A binder for this site on an ImmA/IrrE family metallo-endopeptidase from Sporomusaceae has to deal with two kinds of chemistry at once. Aromatic and aliphatic side chains, which favor nonpolar company, lie close to carboxylates, which are costly to bury without a polar partner. Here a nanobody was varied one or two residues at a time, and each mutant was compared with the best design so far, the incumbent. Every structure and every effect on binding came from a predictive model, and none was measured.

Target: MNIPLRIRNLIKRHDTNDPYKIAKELGITVLAVELPERTYGIFKRVLGRKYVLVNDSLPEGIQRFIVAHELGHFLMHPGYSYYRMENRGYYASTKKEEEADQFALLLLKNNM

Starting nanobody: EVQLVESGGGLVQAGGSLRLSCVASGIDISKYLLAWYRQPPGNERDWVATIIGERTMYADSVKGRFTVSRDNAKNTLYLQMNSLEPEDTATYYCWDLNNDIWGQGTLVTVSS

Here is the predicted structure of the unmutated complex.
């Protein structure tokens, strides 16, 4: 999918690039919680409810990137009910993880 | 106060290599999202590469030719640029997403 176009449309629809505000408007519950050191975040869909769990040991800006990353999974990868963002090298990443990272970077580059 | 200072730019022949440095102060880069952007003459800034923790990401136009890395002991971000093309001519900027701080840029000119 055309990620830049999706970002432009998303920002226009929600009038913000703030992933926390966008998540709230999309009905996604975002929780900052204790997670294993190498686990940055988790997107989880359980019984129709949507959650993003963010590693609370990371700097606030990194937590914001993680929320944007998991939002990317929700918007671009709707066929799955679980994603995990890990702190590991690029060559270990899947294409879907790469897309979610690009989504997050493009979303946050736009300082509203 | 956070500061980013780029260096290592210059004039290089097509097919050549160059390594850019971005020295950070006021933050510990090991826990921060840092990125390289470039602004070709007369154009907008384009994303080049990003590093967060052990994760690296690259624009399609530079994959396989450019490598982003960091040296935590020197608090320095690097961009190794190989197989340079005239289209890589740009001012290269280091960006800290967490604090929304840009460096002043370093010019790279690739001649045919």
């Amino acid at each position: 999918m055309n990620i830049p176009l999706r970002i432009r449309n998303l920002i226009k629809r929600h009038d913000t690039n703030d992933p926390y505000k966008i998540a709230k408007e999309l009905g996604i519950t975002v929780l900052a919680v204790e997670l294993p050191e190498r686990t940055y975040g988790i997107f989880k869909r359980v019984l129709g409810r949507k959650y993003v769990l963010v590693n609370d040991s990371l700097p606030e800006g990194i937590q914001r990137f993680i929320v944007a990353h998991e939002l990317g999974h929700f918007l671009m990868h709707p066929g799955y009910s679980y994603y995990r963002m890990e702190n590991r090298g690029y060559y270990a990443s899947t294409k879907k993880e790469e897309e979610a990272d690009q989504f997050a970077l493009l979303l946050l580059k736009n300082n509203m | 106060e956070v500061q980013l200072v780029e260096s290592g730019g210059g004039l290089v022949q097509a097919g050549g290599s160059l390594r850019l440095s971005c020295v950070a102060s006021g933050i510990d880069i090991s826990k921060y999202l840092l990125a390289w952007y470039r602004q070709p003459p007369g154009n907008e800034r384009d994303w080049v590469a990003t590093i967060i923790g052990e994760r690296t990401m690259y624009a399609d136009s530079v994959k396989g030719r450019f490598t982003v890395s960091r040296d935590n002991a020197k608090n320095t971000l690097y961009l190794q640029m190989n197989s340079l093309e005239p289209e890589d001519t740009a001012t290269y900027y280091c960006w800290d997403l967490n604090n929304d701080i840009w460096g002043q840029g370093t010019l790279v000119t690739v001649s045919s």

Residues are numbered sequentially along each chain, without an antibody numbering scheme, and all substitutions are in the nanobody.

The first mutant, E54S, changed a CDR2 glutamate that formed a salt bridge with target R38, lay against target N87 and R88, and hydrogen bonded to N87 through its backbone. Computed binding went down. The model could not place the mutant reliably. Serine is short and uncharged, so it probably could not replace the glutamate's reach toward these arginines.

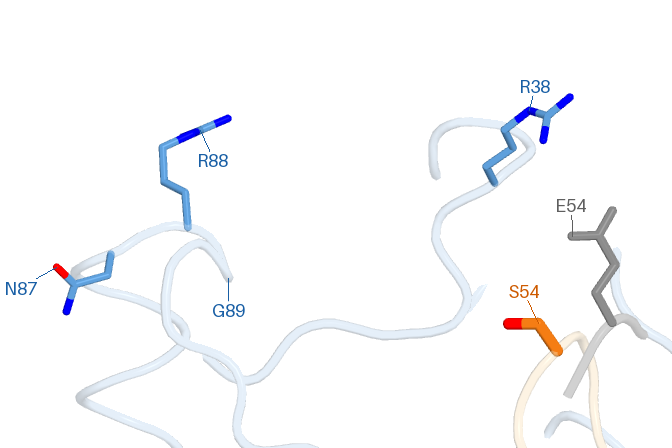
E54S near target R38, N87 and R88, with the old side chain in gray, the new one in orange and target residues in blue. Throughout, dashed lines are the polar contacts of just the one model drawn; only those that persist from model to model count as bonds in the text.

I52L rearranged the branching of a CDR2 side chain nestled against target Y40, I62 and F65. It was predicted to improve binding, and the mutant became the incumbent. Leucine kept the same three neighbors, while binder M57 gained contact with target Q102 and binder E54 lost some with target N87. Branching one carbon farther from the backbone may suit the shape of this hydrophobic patch better.

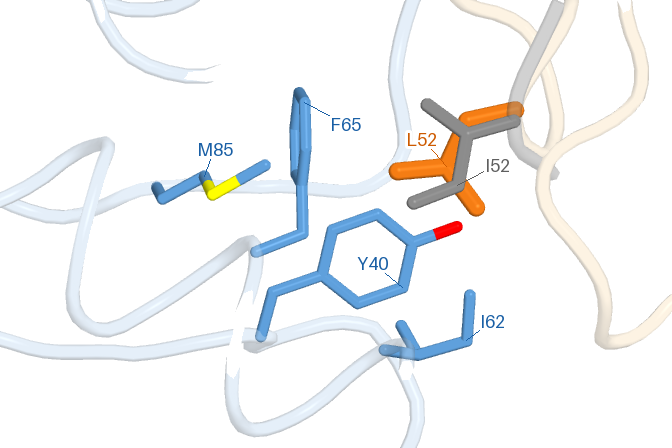
I52L beside target Y40, I62 and F65.

R55K exchanged one positive residue for another in CDR2. The arginine rested on target Y40 and M85, hydrogen bonded to the backbone of target E86, and formed salt bridges with target E97 and D101. Predicted binding was much weaker, and no dependable pose emerged. Charge alone was apparently insufficient: arginine's broad, flat guanidinium group can donate hydrogen bonds to several partners in a geometry that lysine cannot copy.

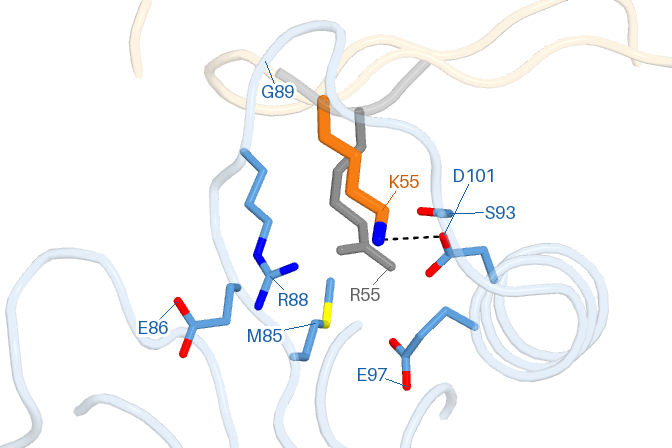
R55K near target M85, E86, E97 and D101.

L52V shortened the leucine that touched target Y40, I62 and F65. The substitution was predicted to be strongly deleterious. The binder's position became uncertain, perhaps because valine, one carbon smaller than either leucine or isoleucine, left the patch underfilled.

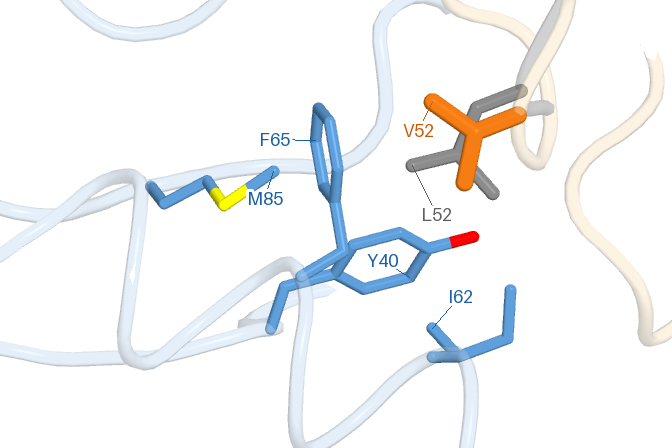
L52V beside target Y40, I62 and F65.

The next mutant combined R55K, at the arginine bridging target E97 and D101, with L97R, at a CDR3 leucine lying against target G61 and F65. By the model, it was far less likely to bind, and it had no trustworthy pose. R55K had been this damaging alone, so the pair revealed little about arginine at binder position 97.

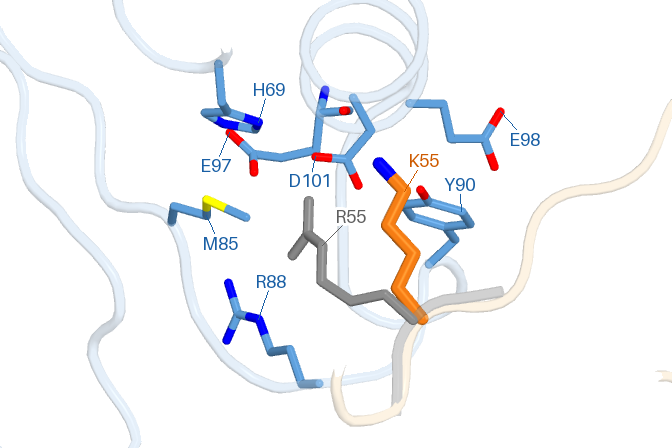
R55K overlaid on the earlier design's pose, near target M85, E97 and D101.

L52T put a small polar residue in place of the leucine facing target Y40, I62 and F65. Computed binding dropped sharply. The model again settled on no clear arrangement. Threonine shares valine's short, branched shape and adds a hydroxyl, which likely found little to satisfy it among these mostly nonpolar groups.

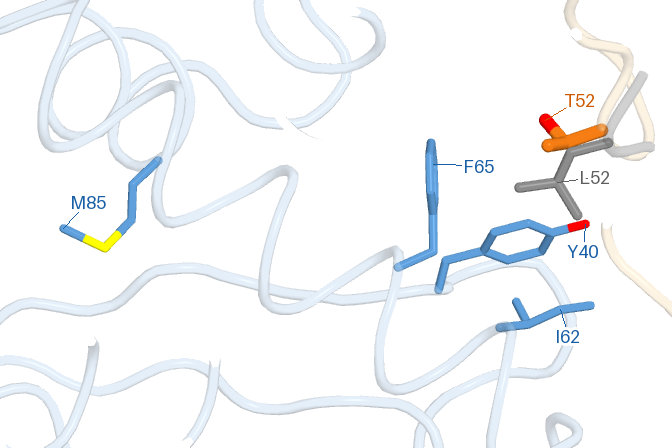
L52T beside target Y40, I62 and F65.

In CDR1, Y32V removed an aromatic ring that leaned on target P59. This was predicted to impair binding. Valine only grazed target I62, and binder N98 lost its hydrogen bond to the backbone of target G61. The cost may have come from the missing ring contact or from a shift in the neighboring CDR3.

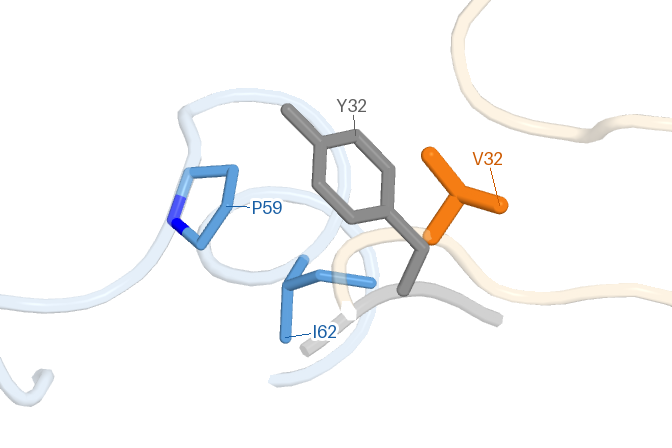
Y32V near target P59 and I62.

M57T replaced a CDR2 methionine that contacted target Y90, D101 and Q102. Predicted binding was stronger, and this mutant, which retained L52, took over as incumbent. Threonine sat against target E98 and D101 and hydrogen bonded to D101, plausibly a better match for an acidic surface than methionine's nonpolar chain.

The surrounding interface shifted too. Binder D60 gained a salt bridge with target K95, binder W47 met target Q102, and the backbone of binder L52 bonded to target Y40. Meanwhile, binder L52, E54 and R55 lost their respective contacts with target F65, R88 and E86.

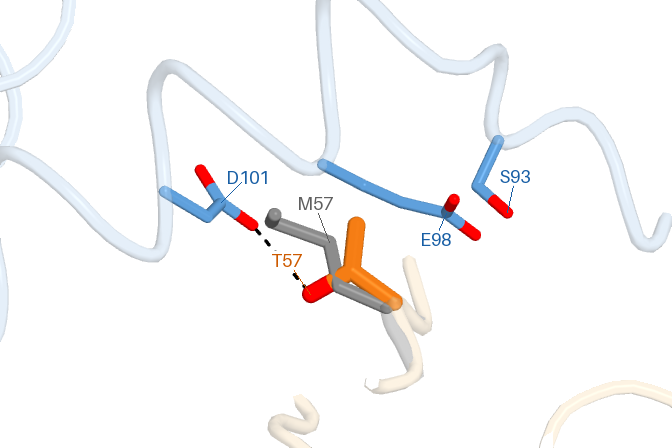
M57T near target S93, E98 and D101, with the old binder overlaid on the new pose.

G53Q added a side chain to a CDR2 glycine that only brushed target Y40 and N87. Computed binding fell steeply. Yet glutamine touched and hydrogen bonded to both residues, and binder E54 and R55 regained their contacts with target R88 and E86, although binder K63 lost a hydrogen bond to the backbone of target S93. These contacts do not explain so large a loss. The loop may need a backbone conformation that glycine adopts most easily.

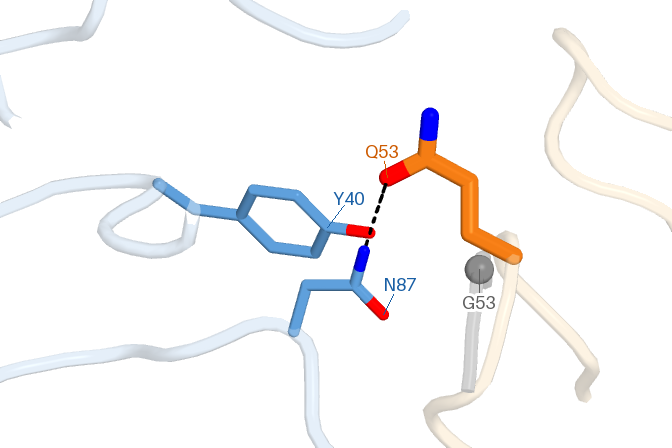
G53Q beside target Y40 and N87.

R55Y and T57S were made together, altering the arginine paired with target E97 and D101 and the threonine hydrogen bonded to D101. The combination was predicted to impair binding severely, and the model could not dock it with confidence. Tyrosine cannot form salt bridges, whereas serine keeps a hydroxyl, so R55Y was the likelier cause, although neither was tested alone.

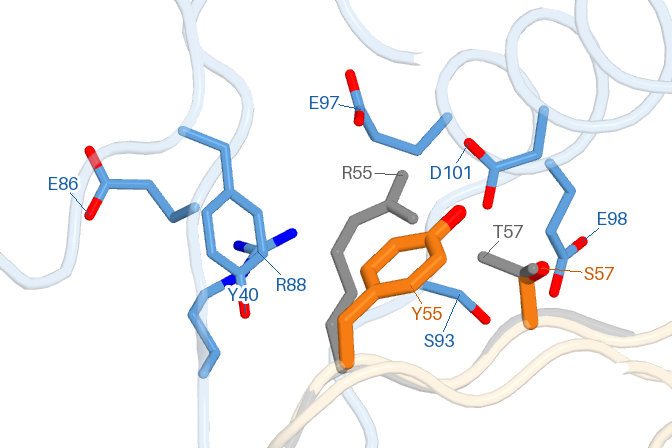
R55Y and T57S overlaid on the earlier design's pose, near target Y40, E97, E98 and D101.

Another double mutant joined G53P, at the glycine skirting target Y40 and N87, with L97S, at the leucine touching target F65. Its predicted binding was far weaker, with no reliable placement. Proline could have distorted CDR2 and serine could have given up a hydrophobic contact, but the two effects could not be separated.

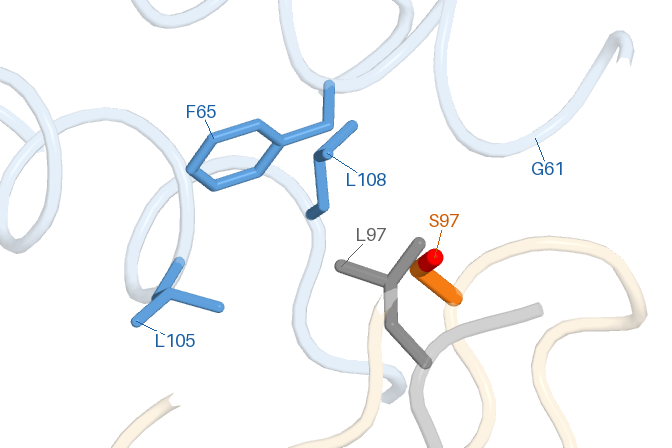
L97S near target G61, F65, L105 and L108.

R55I placed a purely hydrophobic residue where arginine lay along target Y40 and M85 and reached target E97 and D101. The model rated this mutant much less likely to bind. Its pose was unresolved. Isoleucine might serve the nonpolar neighbors, but it presumably left both carboxylates without their positive partner.

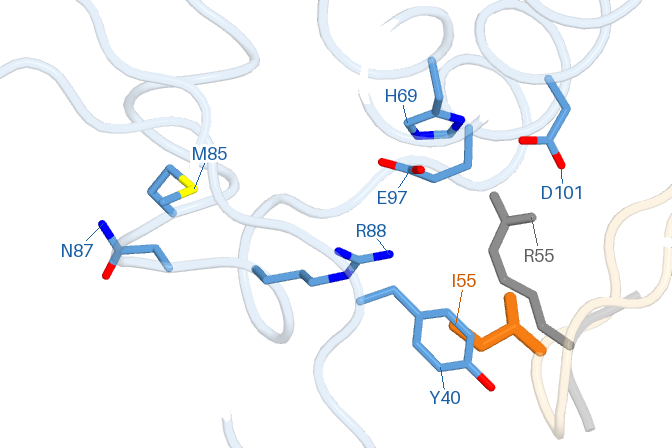
R55I among target Y40, M85, E97 and D101.

L33N swapped a CDR1 leucine resting on target F65 for a polar residue of similar size. The change was predicted to be highly deleterious, and no convincing complex formed. An amide pressed against a phenyl ring probably gives up its hydrogen bonds to water for little in return.

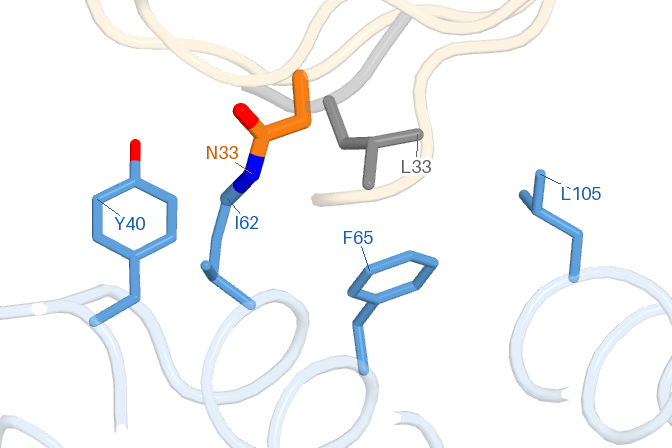
L33N near target Y40, I62, F65 and L105.

Y32D and D100N came as a pair. By then the CDR1 tyrosine made only glancing contact with target I62, while the CDR3 aspartate lay against target M112. Computed binding went up substantially, and the mutant became the incumbent, with L52 and T57 carried along.

Binder D32 had no persistent target contact, and binder N100 just skimmed target N111 and M112. Binder N98 gained contact with target I62, while binder W95 lost it with target M112. These small changes do not account for the gain, and neither substitution can be credited alone. Removing a negative charge near the target's C-terminus may have helped. Despite the earlier Y32V result, the ring at binder position 32 was dispensable in this setting.

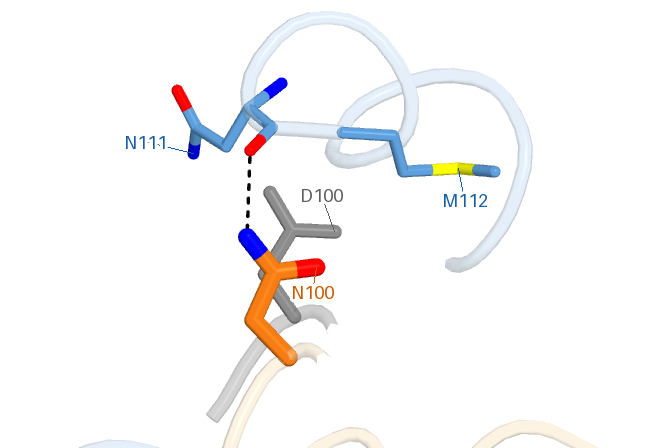
D100N beside target N111 and M112.

T56D introduced a charge at a CDR2 residue whose backbone hydrogen bonded to target S93. It was predicted to be neutral, so the incumbent stayed. Aspartate made only faint contact with target A92. Elsewhere, binder Y37 engaged target L105 and K109, binder E44 paired with target R8, and binder L52 lost its backbone bond to target Y40. The side chain at binder position 56 seemed to contribute little.

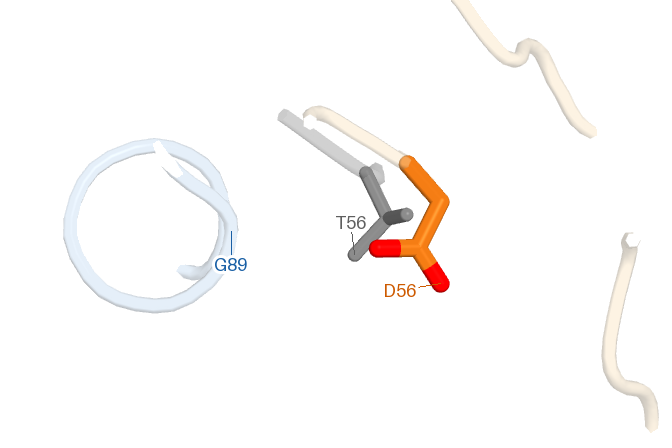
T56D near target G89.

L52I with T57R restored the original isoleucine where leucine touched target Y40 and I62, and replaced the threonine lying against target E98 and D101. Computed binding decreased. Arginine formed a salt bridge with target D101 and a hydrogen bond to the backbone of target A92, but isoleucine kept only a nonpolar contact with target Y40. Among other shifts, binder W47 and Y58 lost their respective contacts with target Q102 and E98. The result agreed with the earlier preference for leucine, although the bulky arginine may also have displaced its neighbors.

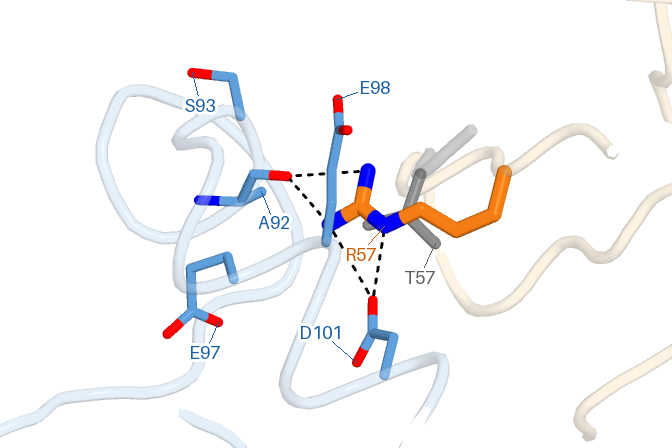
T57R near target A92, E98 and D101.

R55N put a short, neutral amide in place of the arginine spanning target Y40, M85, E97 and D101. Predicted binding weakened greatly, and the model found no credible pose. Asparagine can donate hydrogen bonds, but it likely lacked the length and charge to engage both carboxylates.

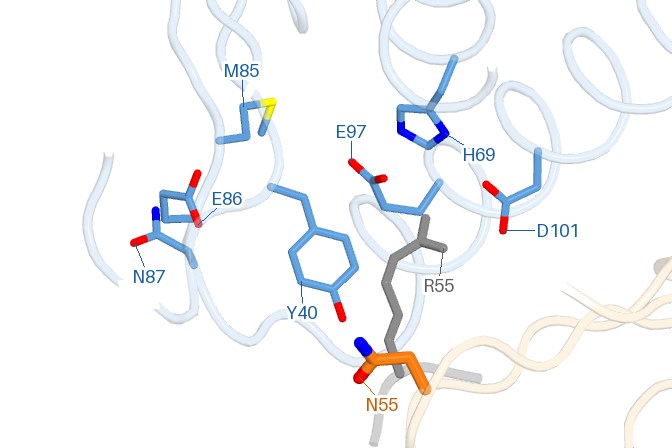
R55N among target Y40, M85, E97 and D101.

The best design overall carried Y32D, I52L, M57T and D100N. Its predicted binding was far stronger than that of the starting nanobody, and its interface was modelled with confidence.

Final nanobody: EVQLVESGGGLVQAGGSLRLSCVASGIDISKDLLAWYRQPPGNERDWVATILGERTTYADSVKGRFTVSRDNAKNTLYLQMNSLEPEDTATYYCWDLNNNIWGQGTLVTVSS

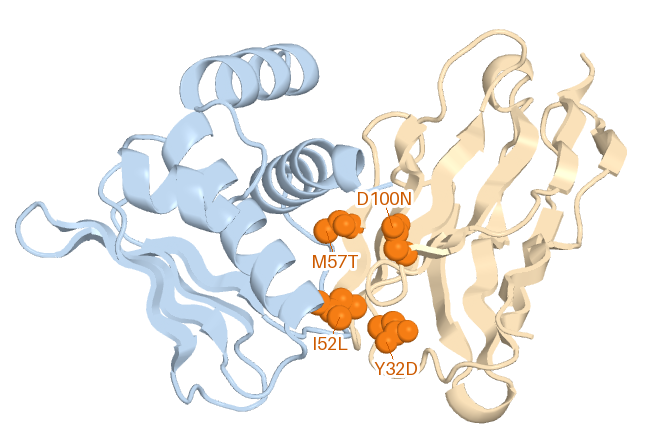
The final complex, with the target in pale blue, the binder in pale orange and the side chains that differ from the start as orange spheres.

For this target, the predictions favor an interface centered on CDR2. Its clearest requirement is arginine at binder position 55, paired with target E97 and D101, since every mutant lacking it fared far worse, even with lysine. Nearby, the model prefers threonine at binder position 57, hydrogen bonded to target D101, along with glycine at 53 and glutamate over serine at 54. The hydrophobic patch calls for leucine at binder position 52, against target Y40 and I62, and at 33, against target F65. Binder L97 also covers that ring, and framework W47, D60 and K63 meet target L105, K95 and E98 respectively, though none of these was tested alone. Binder D32 and N100 are best kept as a pair, while position 56 appears tolerant of aspartate. The predictions argue against short or polar side chains on the hydrophobic patch, against adding bulk at binder position 53, and against assuming that an extra hydrogen bond or salt bridge makes a better design.